The surface that the nanobody covered on its target, a SLAP domain-containing protein from Bacillaceae, combined a helical face with neighbouring strands and loops. It offered exposed hydrophobic side chains bordered by charged and polar ones.

Target sequence: MQKLIFHPKWDKTISIKDRKLIELCFAEAAVMENQPIEFTPLWHARNHKQELLVTAIVHNTSKQPFSFHERKISYHDRAGKAAEHQFSIKSLIIEPHTSMPWTFIFPLNTIIKGPLHENAKLEI

Starting nanobody sequence: QVQLVESGGGLVQPGGSLRLSCAASGFTLNDGILGWFRQDPGKEREFVAALFTLTNRTAYADSVKGRFTISRDNAKNTLYLQMNNPKPEDTAVYYCARRSPDGDFPPGGDGWYWGQGTQVTVSS

A model of the two together, with the target as the first chain:
Amino acid sequence: MQKLIFHPKWDKTISIKDRKLIELCFAEAAVMENQPIEFTPLWHARNHKQELLVTAIVHNTSKQPFSFHERKISYHDRAGKAAEHQFSIKSLIIEPHTSMPWTFIFPLNTIIKGPLHENAKLEI
Amino acid sequence: QVQLVESGGGLVQPGGSLRLSCAASGFTLNDGILGWFRQDPGKEREFVAALFTLTNRTAYADSVKGRFTISRDNAKNTLYLQMNNPKPEDTAVYYCARRSPDGDFPPGGDGWYWGQGTQVTVSS
């Protein structure tokens, strides 16, 4: 049974409204179980360094814990690949059958194109 | 000047239908999370429906699932709530809302922007 968990850093800062929306988005997600790691994108933004921040629910559908060690993740929209970056996120371990929201930060030099359009996907 | 203006409220009979509109100005309805909330006098606003623009996924409160539909028309820069088979319990002020994309990590604060509201009254 898949469950939604918030990392402690998220628990400290997330608003009640945003938590509820993420919970409802998780409840409506159609996790296909085609891959051990699947993503449900929520939104993206740029920060003051012009990095692309992509927030998504990360679904670990497998029986093994998952961690990000030198993992290439690409961000796509309807116009194709928009960014790609290798992530090592020591603080994020996703337990079996657990979904967690997280923000992936793509440095400016890894952004291939903009503006970003609908039909957003993350691929690992 | 970001502005959200709701319209289409009024009196409706149980079992009928009503469509609420929310015109946006100062921004386009192509990013963030778009939503409808409602509020009875003396109570907190309650979630009704949301549309996640990156994926076009929707989420609904259990009380309205199957009866209400959120949608948008990008050409008119307008968000809609189609209310089918309304019940007296659906009587409330309905608010259009948008959650701006968050450029901080972890996300924090209240990034929701609200319209003025439109009254819906479902006669008994």

All structures and outcomes described here were computed, and remain likely but unverified predictions. Each design was made from, and compared with, the best binder up to that point, called the parent sequence.

## Design 1: Gly108→Glu

After Gly108→Glu in CDR3, the binder was predicted to hold the target more loosely than the parent sequence did. Both glycine and glutamate only grazed target Thr13, but neighbouring binder Pro107 lost its backbone hydrogen bond to that threonine and its packing against target Trp43. The loop may have needed glycine's flexibility, and the mutation was discarded.

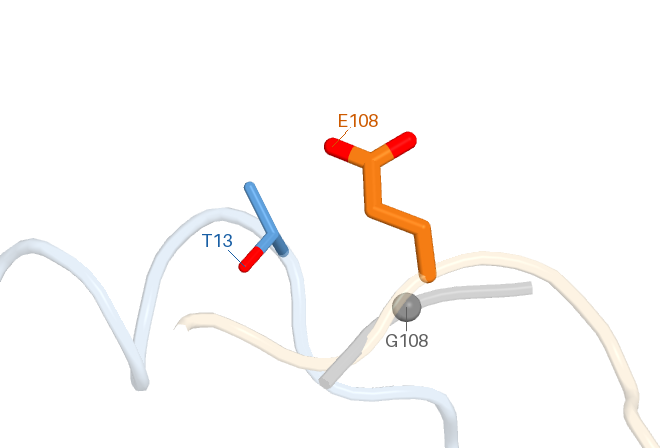
Gly108→Glu beside target Thr13, with the old side chain gray, the new one orange and target residues blue. Dashes in these pictures mark polar contacts in a single prediction; a bond that most other predictions lack is treated as absent in the text.

## Design 2: Asp110→Glu

Relative to the parent sequence, Asp110→Glu in CDR3 made a better predicted binder and was kept. Aspartate had formed a salt bridge with target Lys17, whereas glutamate found no lasting partner. The benefit was probably indirect, as binder Arg99, Pro101 and Asp102 all settled against target Trp43.

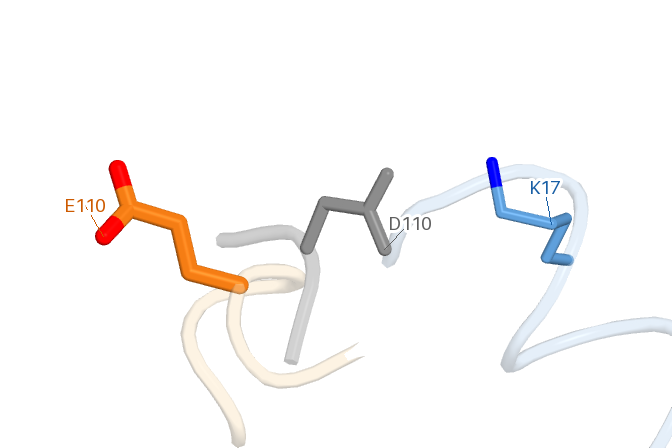
Asp110→Glu with target Lys17.

## Design 3: Ile33→Pro/Pro106→Val

The mutations Ile33→Pro/Pro106→Val brought a predicted improvement, and both were carried forward. In CDR1, proline lay against target Leu21 and Trp43, as isoleucine had. In CDR3, valine gave up the old contacts with target Lys9 and Trp10, while binder Pro101 and Gly103 gained backbone hydrogen bonds with target Arg46. Stiffening one loop or freeing the other may have helped.

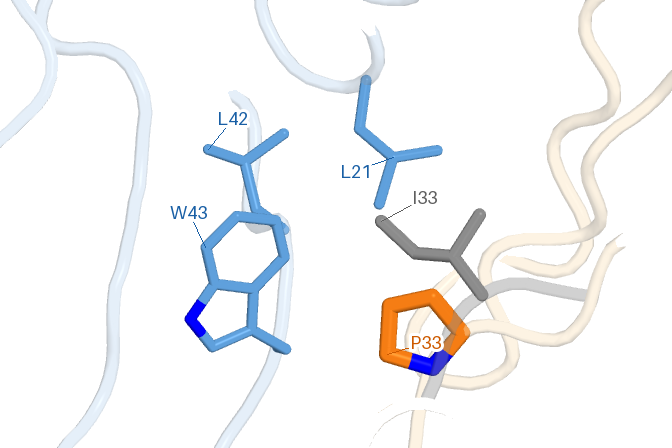
Ile33→Pro with target Leu21, Leu42 and Trp43.

## Design 4: Arg57→Leu/Asp104→Thr

The computed interface for Arg57→Leu/Asp104→Thr was about as good as that of the parent sequence, which was retained. In CDR2, leucine packed against target Cys25 and Glu28, which arginine had only brushed. In CDR3, threonine lost aspartate's packing with target Asn47 and His48 and its hydrogen bonds to the latter. Gain and loss may have cancelled.

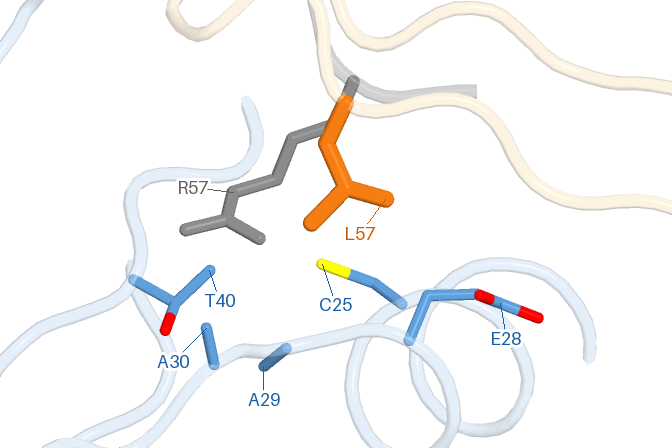
Arg57→Leu with target Cys25, Glu28, Ala29, Ala30 and Thr40.

## Design 5: Arg99→Asn

After Arg99→Asn in CDR3, the binder was expected to hold the target far more loosely, and the mutation was dropped. Arginine had formed a salt bridge with target Asp18 and leaned on target Trp43. The variant could not be placed reliably, but a short, neutral, polar side chain was probably unable to replace either interaction.

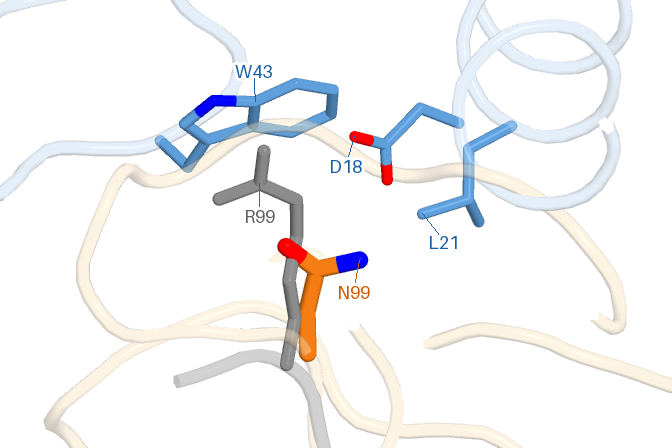
Arg99→Asn laid onto the parent's pose, with target Asp18, Leu21 and Trp43.

## Design 6: Leu54→Tyr/Gly103→Leu

Relative to the parent sequence, Leu54→Tyr/Gly103→Leu made a far poorer predicted binder and was not kept. Leu54 of CDR2 had nestled between target Pro41 to His44 and target His117 and Ala120. Tyrosine preserved most of this and hydrogen-bonded to target His44, but lost target Pro41. In CDR3, Leu103 exchanged glycine's backbone hydrogen bond with target Arg46 for packing against target Ala45. Added bulk at either position could have been responsible.

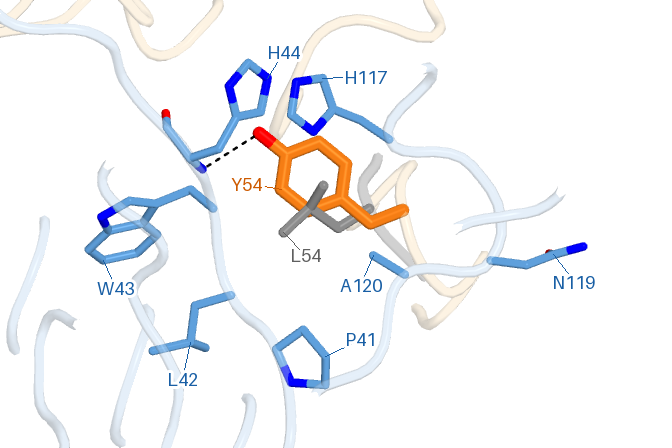
Leu54→Tyr with target Pro41 to His44, His117, Asn119 and Ala120.

## Design 7: Leu54→Trp

The single mutation Leu54→Trp brought a steep decline in predicted binding, so leucine stayed. Tryptophan reached target Val54 and Tyr75, but lost leucine's contact with target Leu42 and its backbone hydrogen bonds with target Asn119 and Ala120. The large ring apparently fitted only at the expense of that backbone pairing.

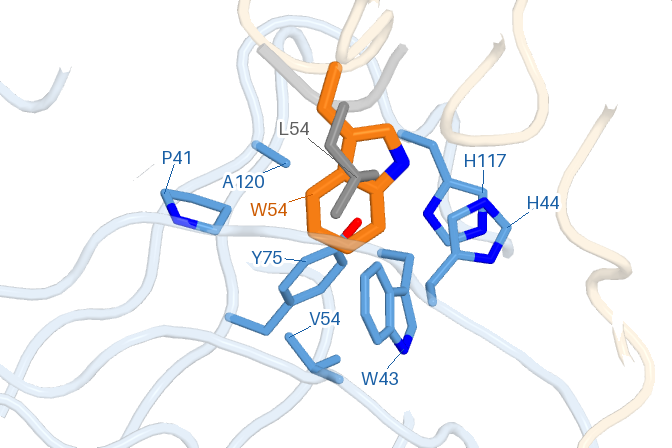
Leu54→Trp with target Pro41, Trp43, His44, Val54, Tyr75, His117 and Ala120.

## Design 8: Phe52→Leu/Arg99→Ser/Asp104→Lys

The modelled interface for Phe52→Leu/Arg99→Ser/Asp104→Lys was far worse than that of the parent sequence, and the design was set aside. Phe52 of CDR2 had covered target Leu21, Cys25 and Leu42. In CDR3, Arg99 had engaged target Asp18 and Trp43, and Asp104 target Asn47 and His48. With all three altered and no dependable structure, no single cause could be identified.

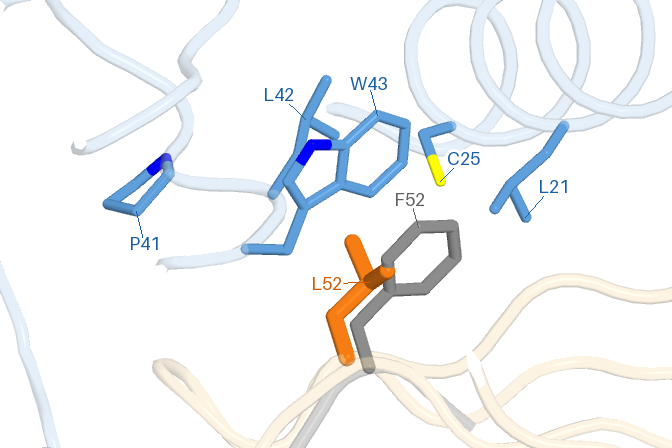
Phe52→Leu with target Leu21, Cys25, Pro41, Leu42 and Trp43.

## Design 9: Pro33→Ile/Glu110→Asp

After the reversions Pro33→Ile/Glu110→Asp, the predicted hold on the target was far looser, and neither was kept. Isoleucine still met target Leu21 and Trp43, and aspartate did not recover its salt bridge. Binder Pro101 and Asp104, however, lost hydrogen bonds to the backbone of target Arg46 and His48, respectively. Binder Pro33, Glu110 or both therefore seemed to support the loop arrangement in a way that Val106 alone could not.

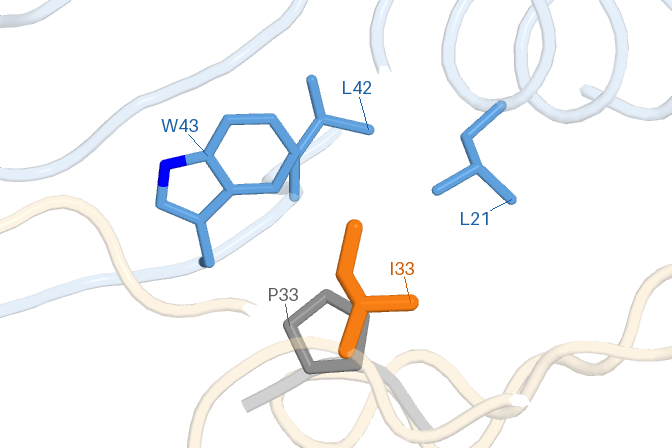
Pro33→Ile with target Leu21, Leu42 and Trp43.

## Design 10: Thr53→Leu/Trp112→Ile

Compared with the parent sequence, Thr53→Leu/Trp112→Ile gave a much poorer predicted binder and was discarded. Thr53 of CDR2 had only skimmed target His117, whereas Trp112 of CDR3 had rested on target Lys17 and Leu21 and hydrogen-bonded to target Asp18. Losing the broad ring and its hydrogen-bond donor was the likelier cause, although the mutations were not separated and the variant's placement was uncertain.

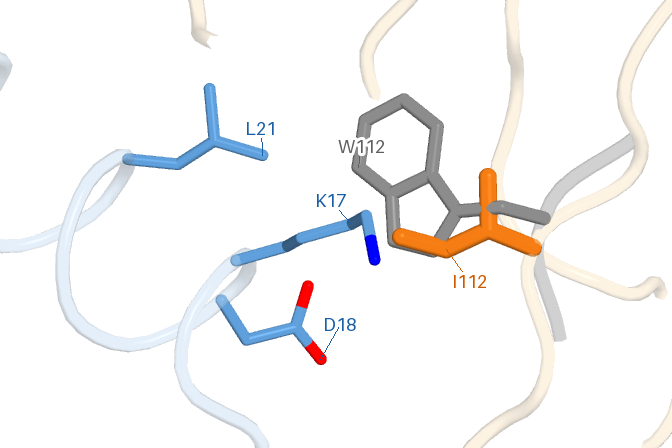
Trp112→Ile with target Lys17, Asp18 and Leu21.

## Design 11: Asp31→Asn

The CDR1 mutation Asp31→Asn produced essentially no change in predicted binding and was not adopted. Asparagine hydrogen-bonded to target His44, which aspartate had scarcely reached. Such a bond may gain little when it merely replaces one to water.

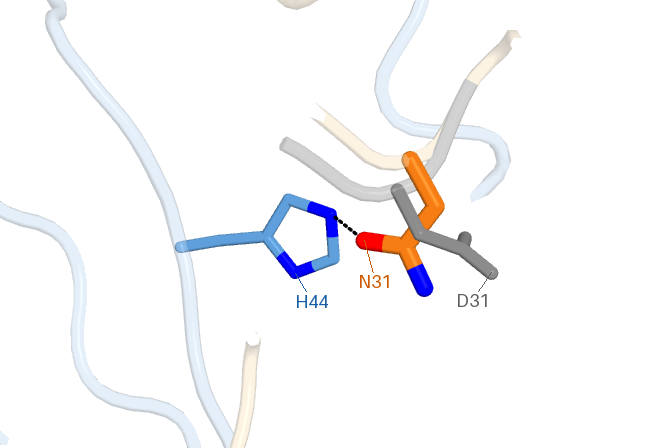
Asp31→Asn with target His44.

## Design 12: Thr55→Ile/Arg57→Leu/Arg99→Leu

The computed interface for Thr55→Ile/Arg57→Leu/Arg99→Leu was better, and this design became the parent sequence. In CDR2, Ile55 kept threonine's contact with target Pro41, and Leu57 turned arginine's glancing contacts into packing against target Glu28 and Ala29. In CDR3, Leu99 gave up the salt bridge to target Asp18, but packed against target Leu21 and hydrogen-bonded through its backbone to target Trp43. The binder shifted, bringing its Phe52 onto target Leu24 and parting its Lys65 from target Glu28.

No mutation could be credited alone. Still, the contrast with asparagine and serine suggested that binder position 99 needed nonpolar bulk, which leucine and arginine's long stem both supply, more than it needed charge.

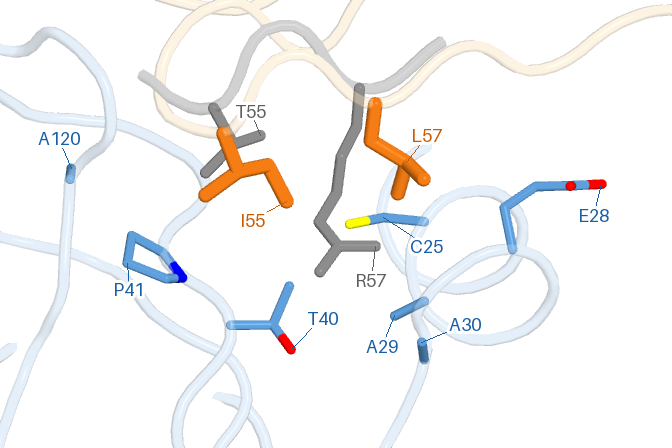
Thr55→Ile/Arg57→Leu with target Cys25, Glu28, Ala29, Ala30, Thr40, Pro41 and Ala120.

## Design 13: Ala59→Val

After Ala59→Val in CDR2, the binder was predicted to grip far more loosely, so alanine remained. Both side chains touched target Leu24 and Glu28, but with valine the binder moved. Despite new contacts elsewhere, its Phe52 left target Leu24, its Leu57 left target Ala29, and its Leu99 lost the hydrogen bond to target Trp43. The branched side chain probably acted as a wedge against the helix.

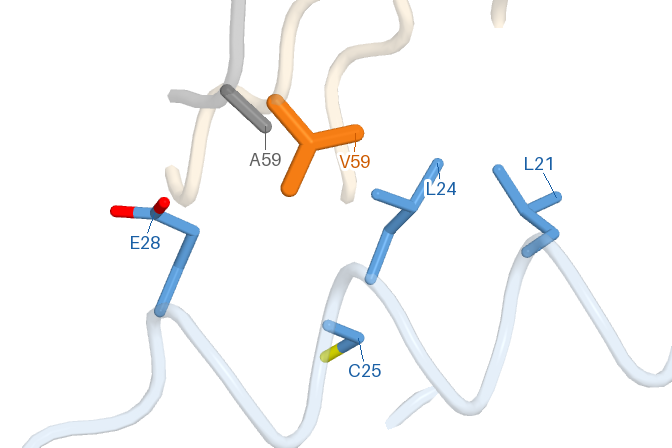
Ala59→Val with target Leu21, Leu24, Cys25 and Glu28.

## Design 14: Pro33→Thr/Thr53→Glu/Pro101→Thr

Relative to the parent sequence, Pro33→Thr/Thr53→Glu/Pro101→Thr made a far weaker predicted binder and was rejected. The binder shifted, and its Thr33 hardly reached target Leu21 and Trp43, where proline had packed. Binder Glu53 lost a faint contact with target His117, and binder Thr101 traded packing on target Trp43 for a backbone hydrogen bond with target Arg46. Reduced nonpolar cover of that tryptophan was one plausible cause.

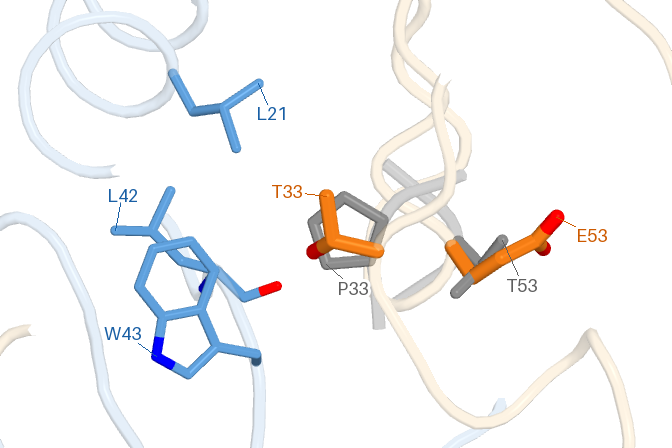
Pro33→Thr/Thr53→Glu with target Leu21, Leu42 and Trp43.

## Design 15: Leu57→Phe

The CDR2 mutation Leu57→Phe caused a large decline in predicted binding and was not kept. Phenylalanine touched target Glu28 and Ala29, as leucine had, so its own contacts did not explain the result. Binder Lys65 regained its salt bridge with target Glu28, but binder Phe52 lost target Leu24 and binder Asp102 lost a hydrogen bond to target Ser15. The ring may have disturbed the fit indirectly.

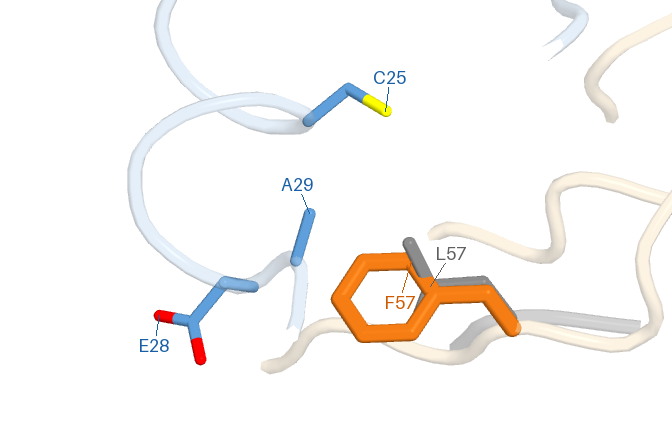
Leu57→Phe with target Cys25, Glu28 and Ala29.

## The resulting binder

Design 12 was the best overall and was predicted to bind far better than the starting nanobody. It carried Ile33→Pro/Thr55→Ile/Arg57→Leu/Arg99→Leu/Pro106→Val/Asp110→Glu.

Final sequence: QVQLVESGGGLVQPGGSLRLSCAASGFTLNDGPLGWFRQDPGKEREFVAALFTLINLTAYADSVKGRFTISRDNAKNTLYLQMNNPKPEDTAVYYCARLSPDGDFVPGGEGWYWGQGTQVTVSS

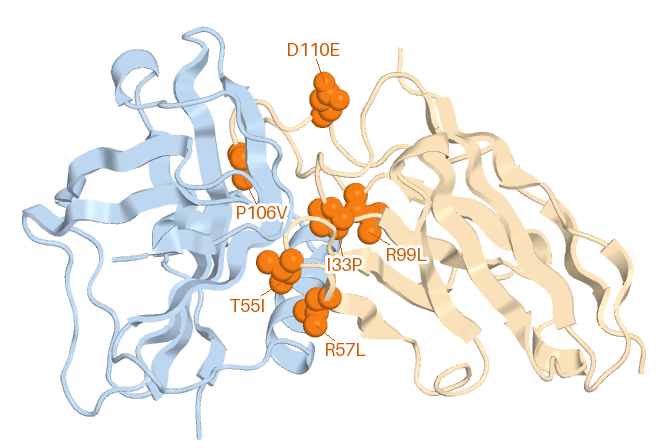
The whole final complex, with the target pale blue, the binder pale orange and side chains that differ from the start as orange spheres.

## What the target asked of a binder

The predictions favored nonpolar cover over target Leu21, Leu24 and Trp43, supplied by binder Pro33, Phe47, Phe52, Leu99, Pro101 and Phe105. They favored leucine at binder position 54, with its backbone paired to target Asn119 and Ala120, and probably tryptophan at binder position 112, beside target Lys17 and Asp18. Near target Glu28, the preferred binder residues were a medium aliphatic side chain at 57 and a small one at 59. Glutamate at binder position 110 appeared to help indirectly, while binder Ile55 and Val106 were supported only in combination with other mutations.

The predictions disfavored aromatic rings at binder positions 54 and 57, branching at 59, short polar side chains at 99 and glutamate in place of Gly108. In the model, an extra hydrogen bond or salt bridge at the rim generally counted for less than a close, uncrowded fit over the hydrophobic centre.